# Mutations in an antibody Fv directed at a DUF2795 domain-containing protein

The site on this target, a DUF2795 domain-containing protein from Actinomycetota, posed a problem of mixed charge. Arginines lay among aspartates and glutamates on a largely helical surface, so a binder side chain attracted to one residue risked repulsion from the next. Every structure and outcome described here was computed, and none was measured in an assay.

Target sequence, possibly one domain of the protein: MALKVEELRDEYMDRLLDRITEVRYPSKELLDRAENLAYTPEQAERLVRYLIATVENARYPSHQLMDRVERILFGIPGR

Starting Fv: VH: DVKLVESGGGLVKPGGSLKLSCAASGFTFDSPFMSWVRQTPEKRLEWVAIIYYGSGSKYYSDSVKGRFTISRDNAKNTLYLQMSSLKSEDTAMYYCTRGNGRGPALHIFGYWGQGTSVTVSS VL: DIQMTQSPASLSASVGETVTITCRASGNIYRWLAWYQQKQGKSPQLLVYNAKRLEDGVPSRFSGSGSGTQYSLKINSLQPEDFGSYYCQHGYLDSVTFGGGTKLEIK

Structure prediction before any mutation:
């Protein structure tokens, strides 16, 4: 039971992270959910790398996107 | 539907220059970038350059950095590749590509033109 | 700088067989991998993105899998139109790399 729940959790996180990279403009809610649920270093790194690429390629990256990157990398409260 | 048509290829001597064009039609703002990918005579695919629509950011492979310039004219829906200091290793079929309308972080080439041939030979 | 090692370089198979093509990355690519099909005399076409997502219009006999550094494309029950070349590809920012390709020929 516990091992199956952990496997399903990892599958859900993979699907969530895939969904974020599949949509052109992921919602704040999707990003919040991914940020709150990413528990492994690989999951966090995958999300951060996506966000860095998004900031790099935005005409004017929002403070919100930059705050997310900083929260994940440095543990800074900046909401 | 998205349609990409390349032009401007040809035969050129080493050290020469060429400018490739890619006319885009049916284009929507679903994709944040366009790109050039080349296929060598040995059938290897090599990425050349990417340009982002929003930021205007440009990335180049190490093999062409400093020699090629990617640009776009949004009013004409046209992508360009200015090639200078051409080498025999630049001989290839050059494809204009565009992302598949999915997010900006992944370089996924969803749409390809038919290509324009560049031959660099003495 | 990520290098992609694709295998096999060539493969012969009969219609109806199932084949698997693999790509190994030199480092973690976080499932950011695509597969392309190129038929003789045509430009490449996207089959799979994000390692396992089929592009619209691609038959379900194609499937992608993998994570970390190892990825595979599986083609179940080969059809005559599936013969051609296949390429994997990873890209992130200024690092875009294709595998060396696999030529799939009819036996």
């Amino acid at each position: 039971m516990a091992l199956k729940v952990e496997e399903l959790r990892d599958e859900y996180m993979d699907r969530l992270l895939d969904r974020i990279t599949e949509v052109r403009y992921p919602s704040k809610e999707l990003l919040d959910r991914a940020e709150n649920l990413a528990y492994t270093p690989e999951q966090a790194e995958r999300l951060v790398r996506y966000l860095i690429a998004t900031v790099e390629n935005a005409r004017y990256p929002s403070h919100q996107l930059m705050d997310r990157v900083e929260r994940i990398l440095f543990g800074i409260p900046g909401r | 539907d998205v349609k990409l048509v390349e032009s401007g290829g040809g035969l050129v001597k080493p050290g020469g220059s060429l400018k490739l064009s890619c006319a885009a039609s049916g284009f929507t703002f679903d994709s944040p970038f366009m790109s050039w990918v080349r296929q060598t005579p040995e059938k290897r695919l090599e990425w050349v350059a990417i340009i982002y629509y929003g930021s205007g950011s440009k990335y180049y492979s190490d093999s062409v950095k400093g020699r090629f310039t990617i640009s776009r004219d949004n009013a004409k829906n046209t992508l360009y590749l200015q090639m200078s200091s051409l080498k025999s290793e630049d001989t290839a079929m050059y494809y204009c590509t565009r992302g598949n309308g999915r997010g900006p972080a992944l370089h996924i080439f969803g749409y390809w033109g038919q290509g324009t041939s560049v031959t660099v030979s003495s | 700088d990520i290098q992609m090692t694709q295998s096999p370089a060539s493969l012969s198979a009969s219609v109806g067989e199932t084949v698997t093509i693999t790509c190994r990355a030199s480092g973690n690519i976080y499932r950011w991998l695509a597969w392309y099909q190129q038929k003789q005399g045509k430009s490449p076409q996207l089959l799979v993105y994000n390692a396992k997502r089929l592009e619209d219009g691609v038959p379900s006999r194609f499937s992608g899998s993998g994570s970390g550094t190892q990825y595979s494309l599986k083609i179940n029950s080969l059809q005559p139109e599936d013969f051609g070349s296949y390429y994997c590809q990873h890209g992130y920012l200024d690092s875009v790399t294709f595998g060396g390709g696999t030529k799939l020929e009819i036996k």

Numbering is sequential along each chain. The prefixes H: and L: mark the binder's heavy and light chains, and unprefixed residues belong to the target. Each design was made from, and compared with, the best design so far.

## H:L106M

H:Leu106, in CDR-H3, packed against Thr21. Relative to the starting design, H:L106M made a poorer predicted binder, with no reliable pose. Branched leucine may have fitted against the threonine better than the longer, more flexible methionine.

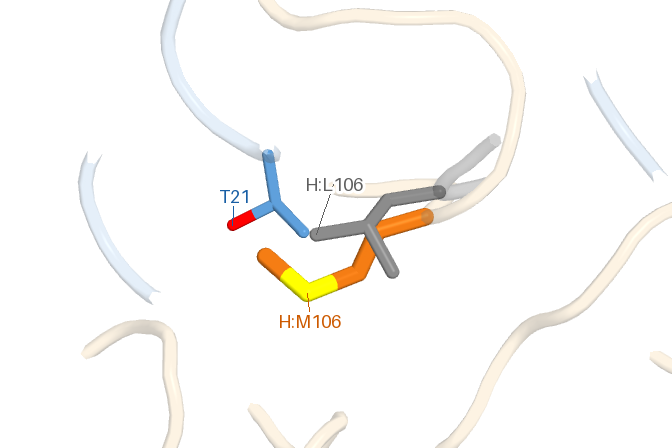
H:L106M beside Thr21, with the old side chain in gray, the new one in orange and the target in blue. The close-ups each come from a single predicted structure, whose polar contacts are dashed; the description keeps to bonds found in a majority of the models.

## H:G103Y

H:Gly103, also in CDR-H3, formed a backbone-to-backbone hydrogen bond with Thr21. H:G103Y probably impaired binding, as computed, and the complex could not be placed with confidence. Such a close approach of two main chains may have left no room for a ring.

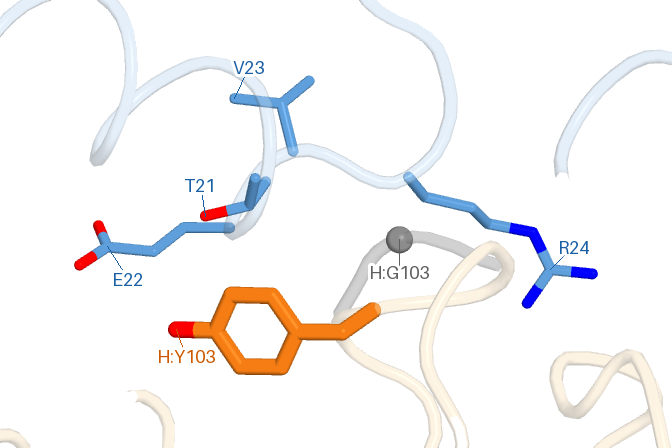
H:G103Y with Thr21, Glu22, Val23 and Arg24.

## H:P104T

The neighbouring H:Pro104 only grazed Arg24, Tyr50, Thr54 and Asn57. H:P104T was of interest because it weakened predicted binding despite these faint contacts. No dependable pose emerged, but the proline may have served mainly to hold the loop in shape.

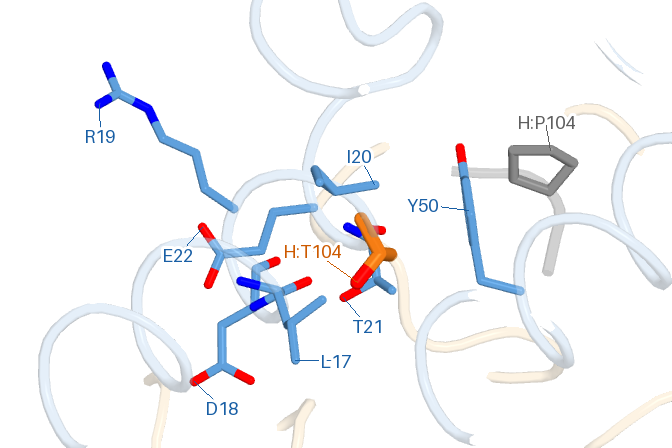
H:P104T laid onto the earlier design's pose, near Asp18, Thr21, Glu22 and Tyr50.

## L:N28F

L:Asn28, in CDR-L1, made marginal contact with Glu42. In the model, L:N28F appeared to leave the binder worse at binding the target. Its placement was uncertain, and the one weak original contact did not explain the loss.

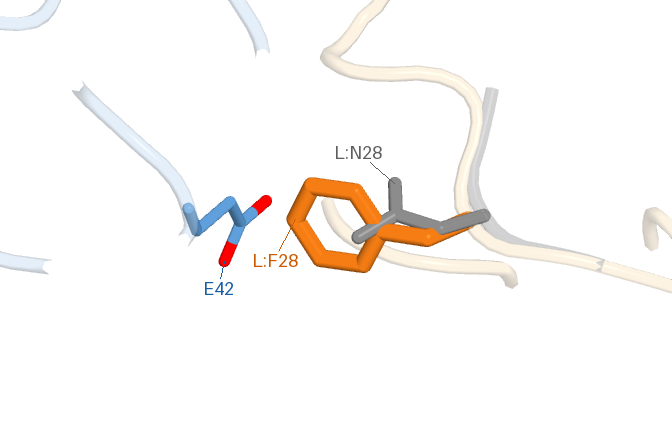
L:N28F laid onto the earlier design's pose, beside Glu42.

## H:D30T + L:R31E + L:Y92R

H:Asp30, in CDR-H1, brushed Arg24. L:Arg31, in CDR-L1, formed a salt bridge with Asp14 but lay near the like-charged Arg46. L:Tyr92, in CDR-L3, packed against Arg49 and Ala53 and hydrogen-bonded to the Arg49 backbone.

The triple variant had lower predicted affinity than the starting design and no trustworthy pose. Glutamate facing Asp14 and arginine facing Arg49 could each have caused repulsion, although no mutation could be blamed individually.

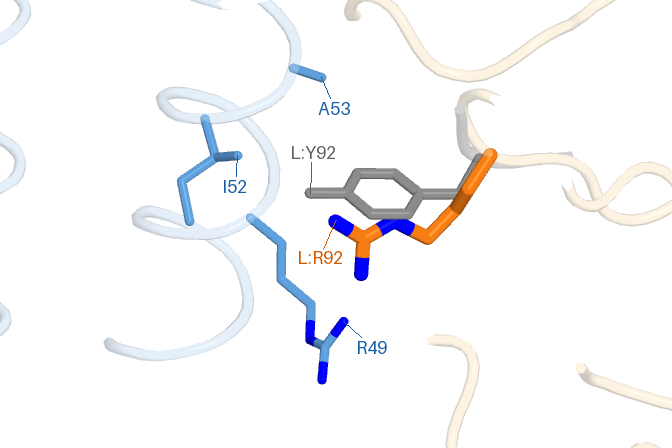
L:Y92R laid onto the earlier design's pose, with Arg49, Ile52 and Ala53.

## L:N50E

L:Asn50, in CDR-L2, hydrogen-bonded to Thr21. With L:N50E, the binder was predicted to hold the target less firmly, and its position was left unresolved. The longer side chain probably fitted poorly, and it would also have brought negative charge near Asp18 and Glu22.

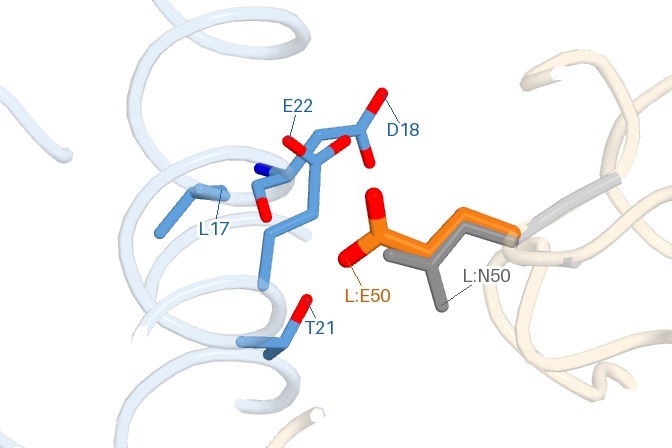
L:N50E laid onto the earlier design's pose, with Leu17, Asp18, Thr21 and Glu22.

## H:Y52F + L:N28W + L:W32E

H:Tyr52, in CDR-H2, packed against Asn57. In CDR-L1, L:Asn28 skimmed Glu42, and L:Trp32 lay against Arg46 and Arg49. Relative to the starting design, the three mutations made a better predicted binder, which became the best design so far.

H:Phe52 packed against Glu56 as well as Asn57, L:Trp28 rested on Glu42, and L:Glu32 formed a salt bridge with Arg49. A carboxylate plausibly suited this arginine-rich patch, but no mutation was tested alone. Since phenylalanine at L:28 had fared worse by itself, the tryptophan could have been either helpful or merely tolerated.

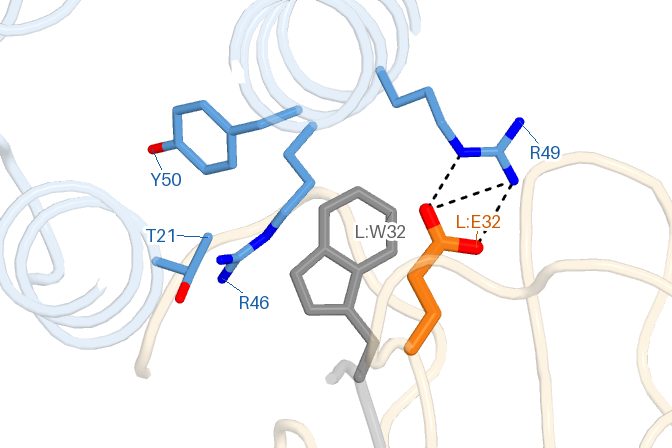
L:W32E with Thr21, Arg46, Arg49 and Tyr50.

## L:D94S

L:Asp94, in CDR-L3, had no persistent contact with the target. L:D94S probably made no difference to modelled binding and was not retained. The serine found no steady partner either, consistent with a position outside the interface.

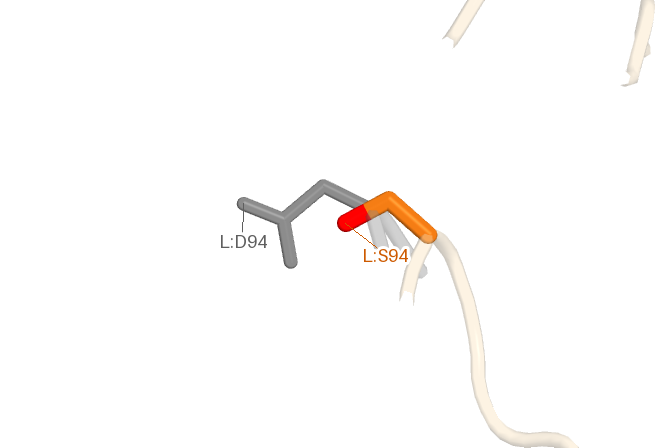
L:D94S, with no target residue near enough to be drawn.

## H:P32Y + H:F52L + L:Y92R

H:Pro32, in CDR-H1, lightly touched Asn57, and H:Phe52 packed against Glu56 and Asn57. L:Tyr92 lay against Arg49 and bonded to its backbone. This combination was notable for greatly impairing predicted binding.

No credible pose was obtained. Two aromatic contacts had been replaced and a bulky ring added in place of a proline, so the cause was ambiguous. L:Y92R had now appeared in two poorer designs, which made it suspect without isolating its effect.

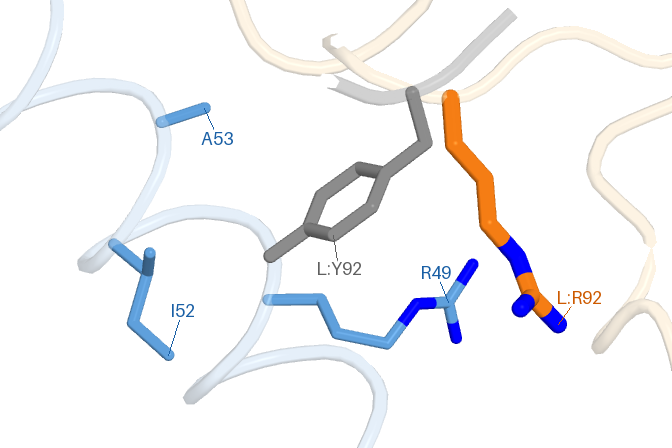
L:Y92R with Arg49, Ile52 and Ala53.

## L:N50P

L:Asn50 still made its hydrogen bond to Thr21. In the model, L:N50P appeared to leave the binder far worse at binding, without a well-defined pose. Proline has no polar side chain to supply that bond, and its ring may also have distorted CDR-L2.

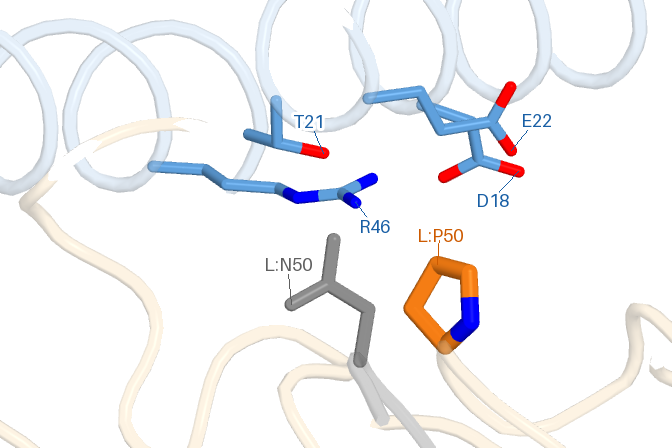
L:N50P with Asp18, Thr21, Glu22 and Arg46.

## H:P32M

H:Pro32 had only its slight contact with Asn57. The H:P32M variant had a predicted affinity similar to that of the best design so far and was not carried forward.

The methionine just reached Arg24. Elsewhere, H:Ser31 gained a backbone hydrogen bond to Arg24, and H:Tyr53 packed against and hydrogen-bonded to Asn57, while H:Ala105 lost its packing on Tyr50. These shifts may have cancelled out.

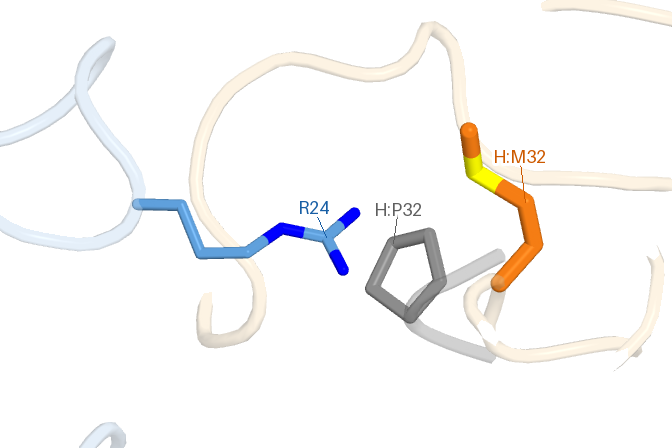
H:P32M beside Arg24, with the old binder laid onto the new pose.

## L:N50Q

This mutation lengthened L:Asn50, the partner of Thr21, by one methylene group. With L:N50Q, the binder was computed to hold the target less firmly.

The glutamine kept the bond to Thr21, packed against Asp18 and bonded to its backbone, so the contacts did not account for the loss. Taken with the glutamate and proline results, this suggested that the position needed a short side chain as well as hydrogen bonding.

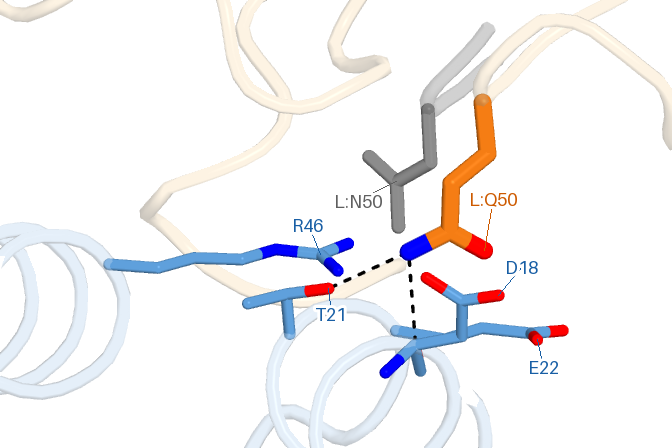
L:N50Q with Asp18, Thr21, Glu22 and Arg46.

## H:G54D

H:Gly54, in CDR-H2, shared a main-chain hydrogen bond with Asn57. Relative to the best design so far, H:G54D made a better predicted binder and was carried forward.

The aspartate formed a salt bridge with Arg24, a hydrogen bond with Tyr25 and a backbone hydrogen bond with Arg59. The new carboxylate likely complemented these basic target loops, enough to outweigh the lost bond to Asn57.

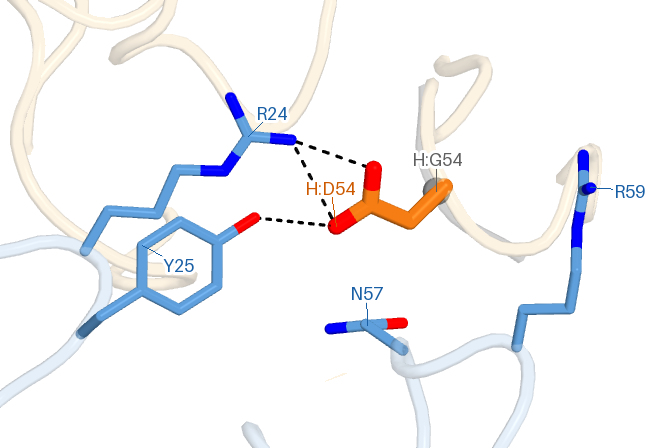
H:G54D with Arg24, Tyr25, Asn57 and Arg59, the old binder laid onto the new pose.

## H:S31P

H:Ser31, in CDR-H1, made glancing contact with Arg24. H:S31P probably left computed binding unchanged and was not kept. The proline's backbone hydrogen-bonded to Arg24, and H:Asp30 gained a salt bridge to it. Further partners may have added little to an arginine that H:Asp54 had already engaged.

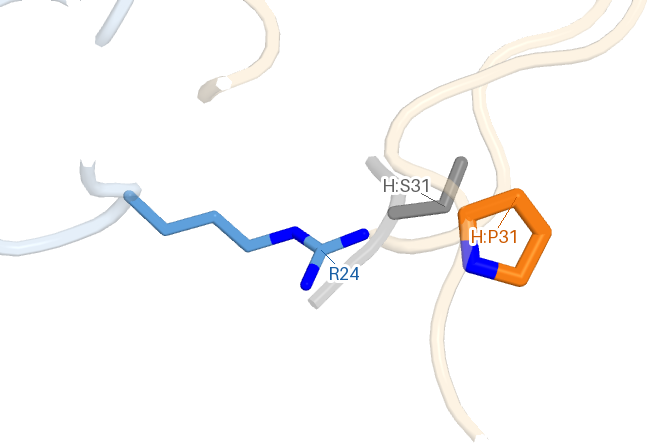
H:S31P beside Arg24.

## H:H107Y

H:His107, in CDR-H3, made no steady contact with the target. H:H107Y merited attention because it improved predicted binding, and it was retained.

The tyrosine hydrogen-bonded to Asn57. In addition, the H:Pro104 backbone bonded to Asn57, H:Ser55 packed against Ala58, and L:Tyr92 regained its packing on Ala53. The longer side chain probably bridged a gap that histidine could not, and may have helped to seat the surrounding loops.

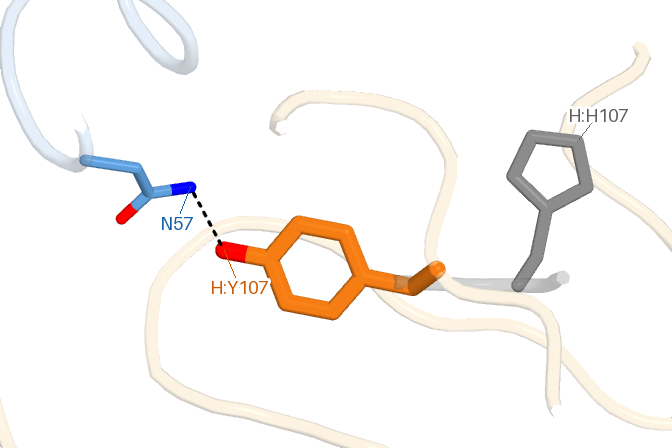
H:H107Y beside Asn57.

## The combined design: H:Y52F + H:G54D + H:H107Y + L:N28W + L:W32E

The best design overall carried these five mutations. It was predicted to bind far better than the starting Fv, and its interface was modelled with confidence.

Final Fv: VH: DVKLVESGGGLVKPGGSLKLSCAASGFTFDSPFMSWVRQTPEKRLEWVAIIFYDSGSKYYSDSVKGRFTISRDNAKNTLYLQMSSLKSEDTAMYYCTRGNGRGPALYIFGYWGQGTSVTVSS VL: DIQMTQSPASLSASVGETVTITCRASGWIYRELAWYQQKQGKSPQLLVYNAKRLEDGVPSRFSGSGSGTQYSLKINSLQPEDFGSYYCQHGYLDSVTFGGGTKLEIK

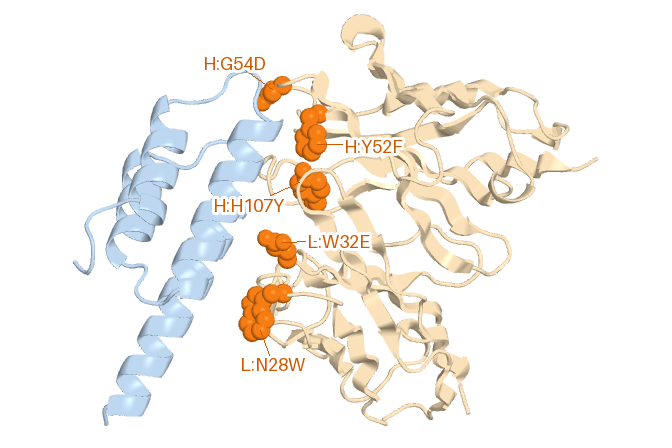
The whole final complex, with the target in pale blue, the binder in pale orange and the side chains that differ from the start as orange spheres.

## What the target wanted from a binder

Around Thr21, the predictions favored the original close fit: glycine at H:103, proline at H:104, leucine at H:106 and a short, neutral amide at L:50. Around Asn57, they favored a tyrosine at H:107 long enough to hydrogen-bond, alongside an aromatic H:52 and a small, polar H:55.

The favored charges matched their local partners. Aspartate at H:54 met Arg24, and glutamate at L:32 met Arg49, although only the former was tested alone. Basic L:Arg31 and L:Lys52 paired with Asp14, and L:Arg53 with Asp18. Aromatic rings at L:28, L:30 and L:92 covered the helix from Glu42 to Ala53.

The predictions argued against bulk at H:103, longer residues or proline at L:50, phenylalanine alone at L:28 and, less certainly, arginine at L:92. The single substitutions tried at H:31, H:32 and L:94 brought no predicted gain, even where they added contacts.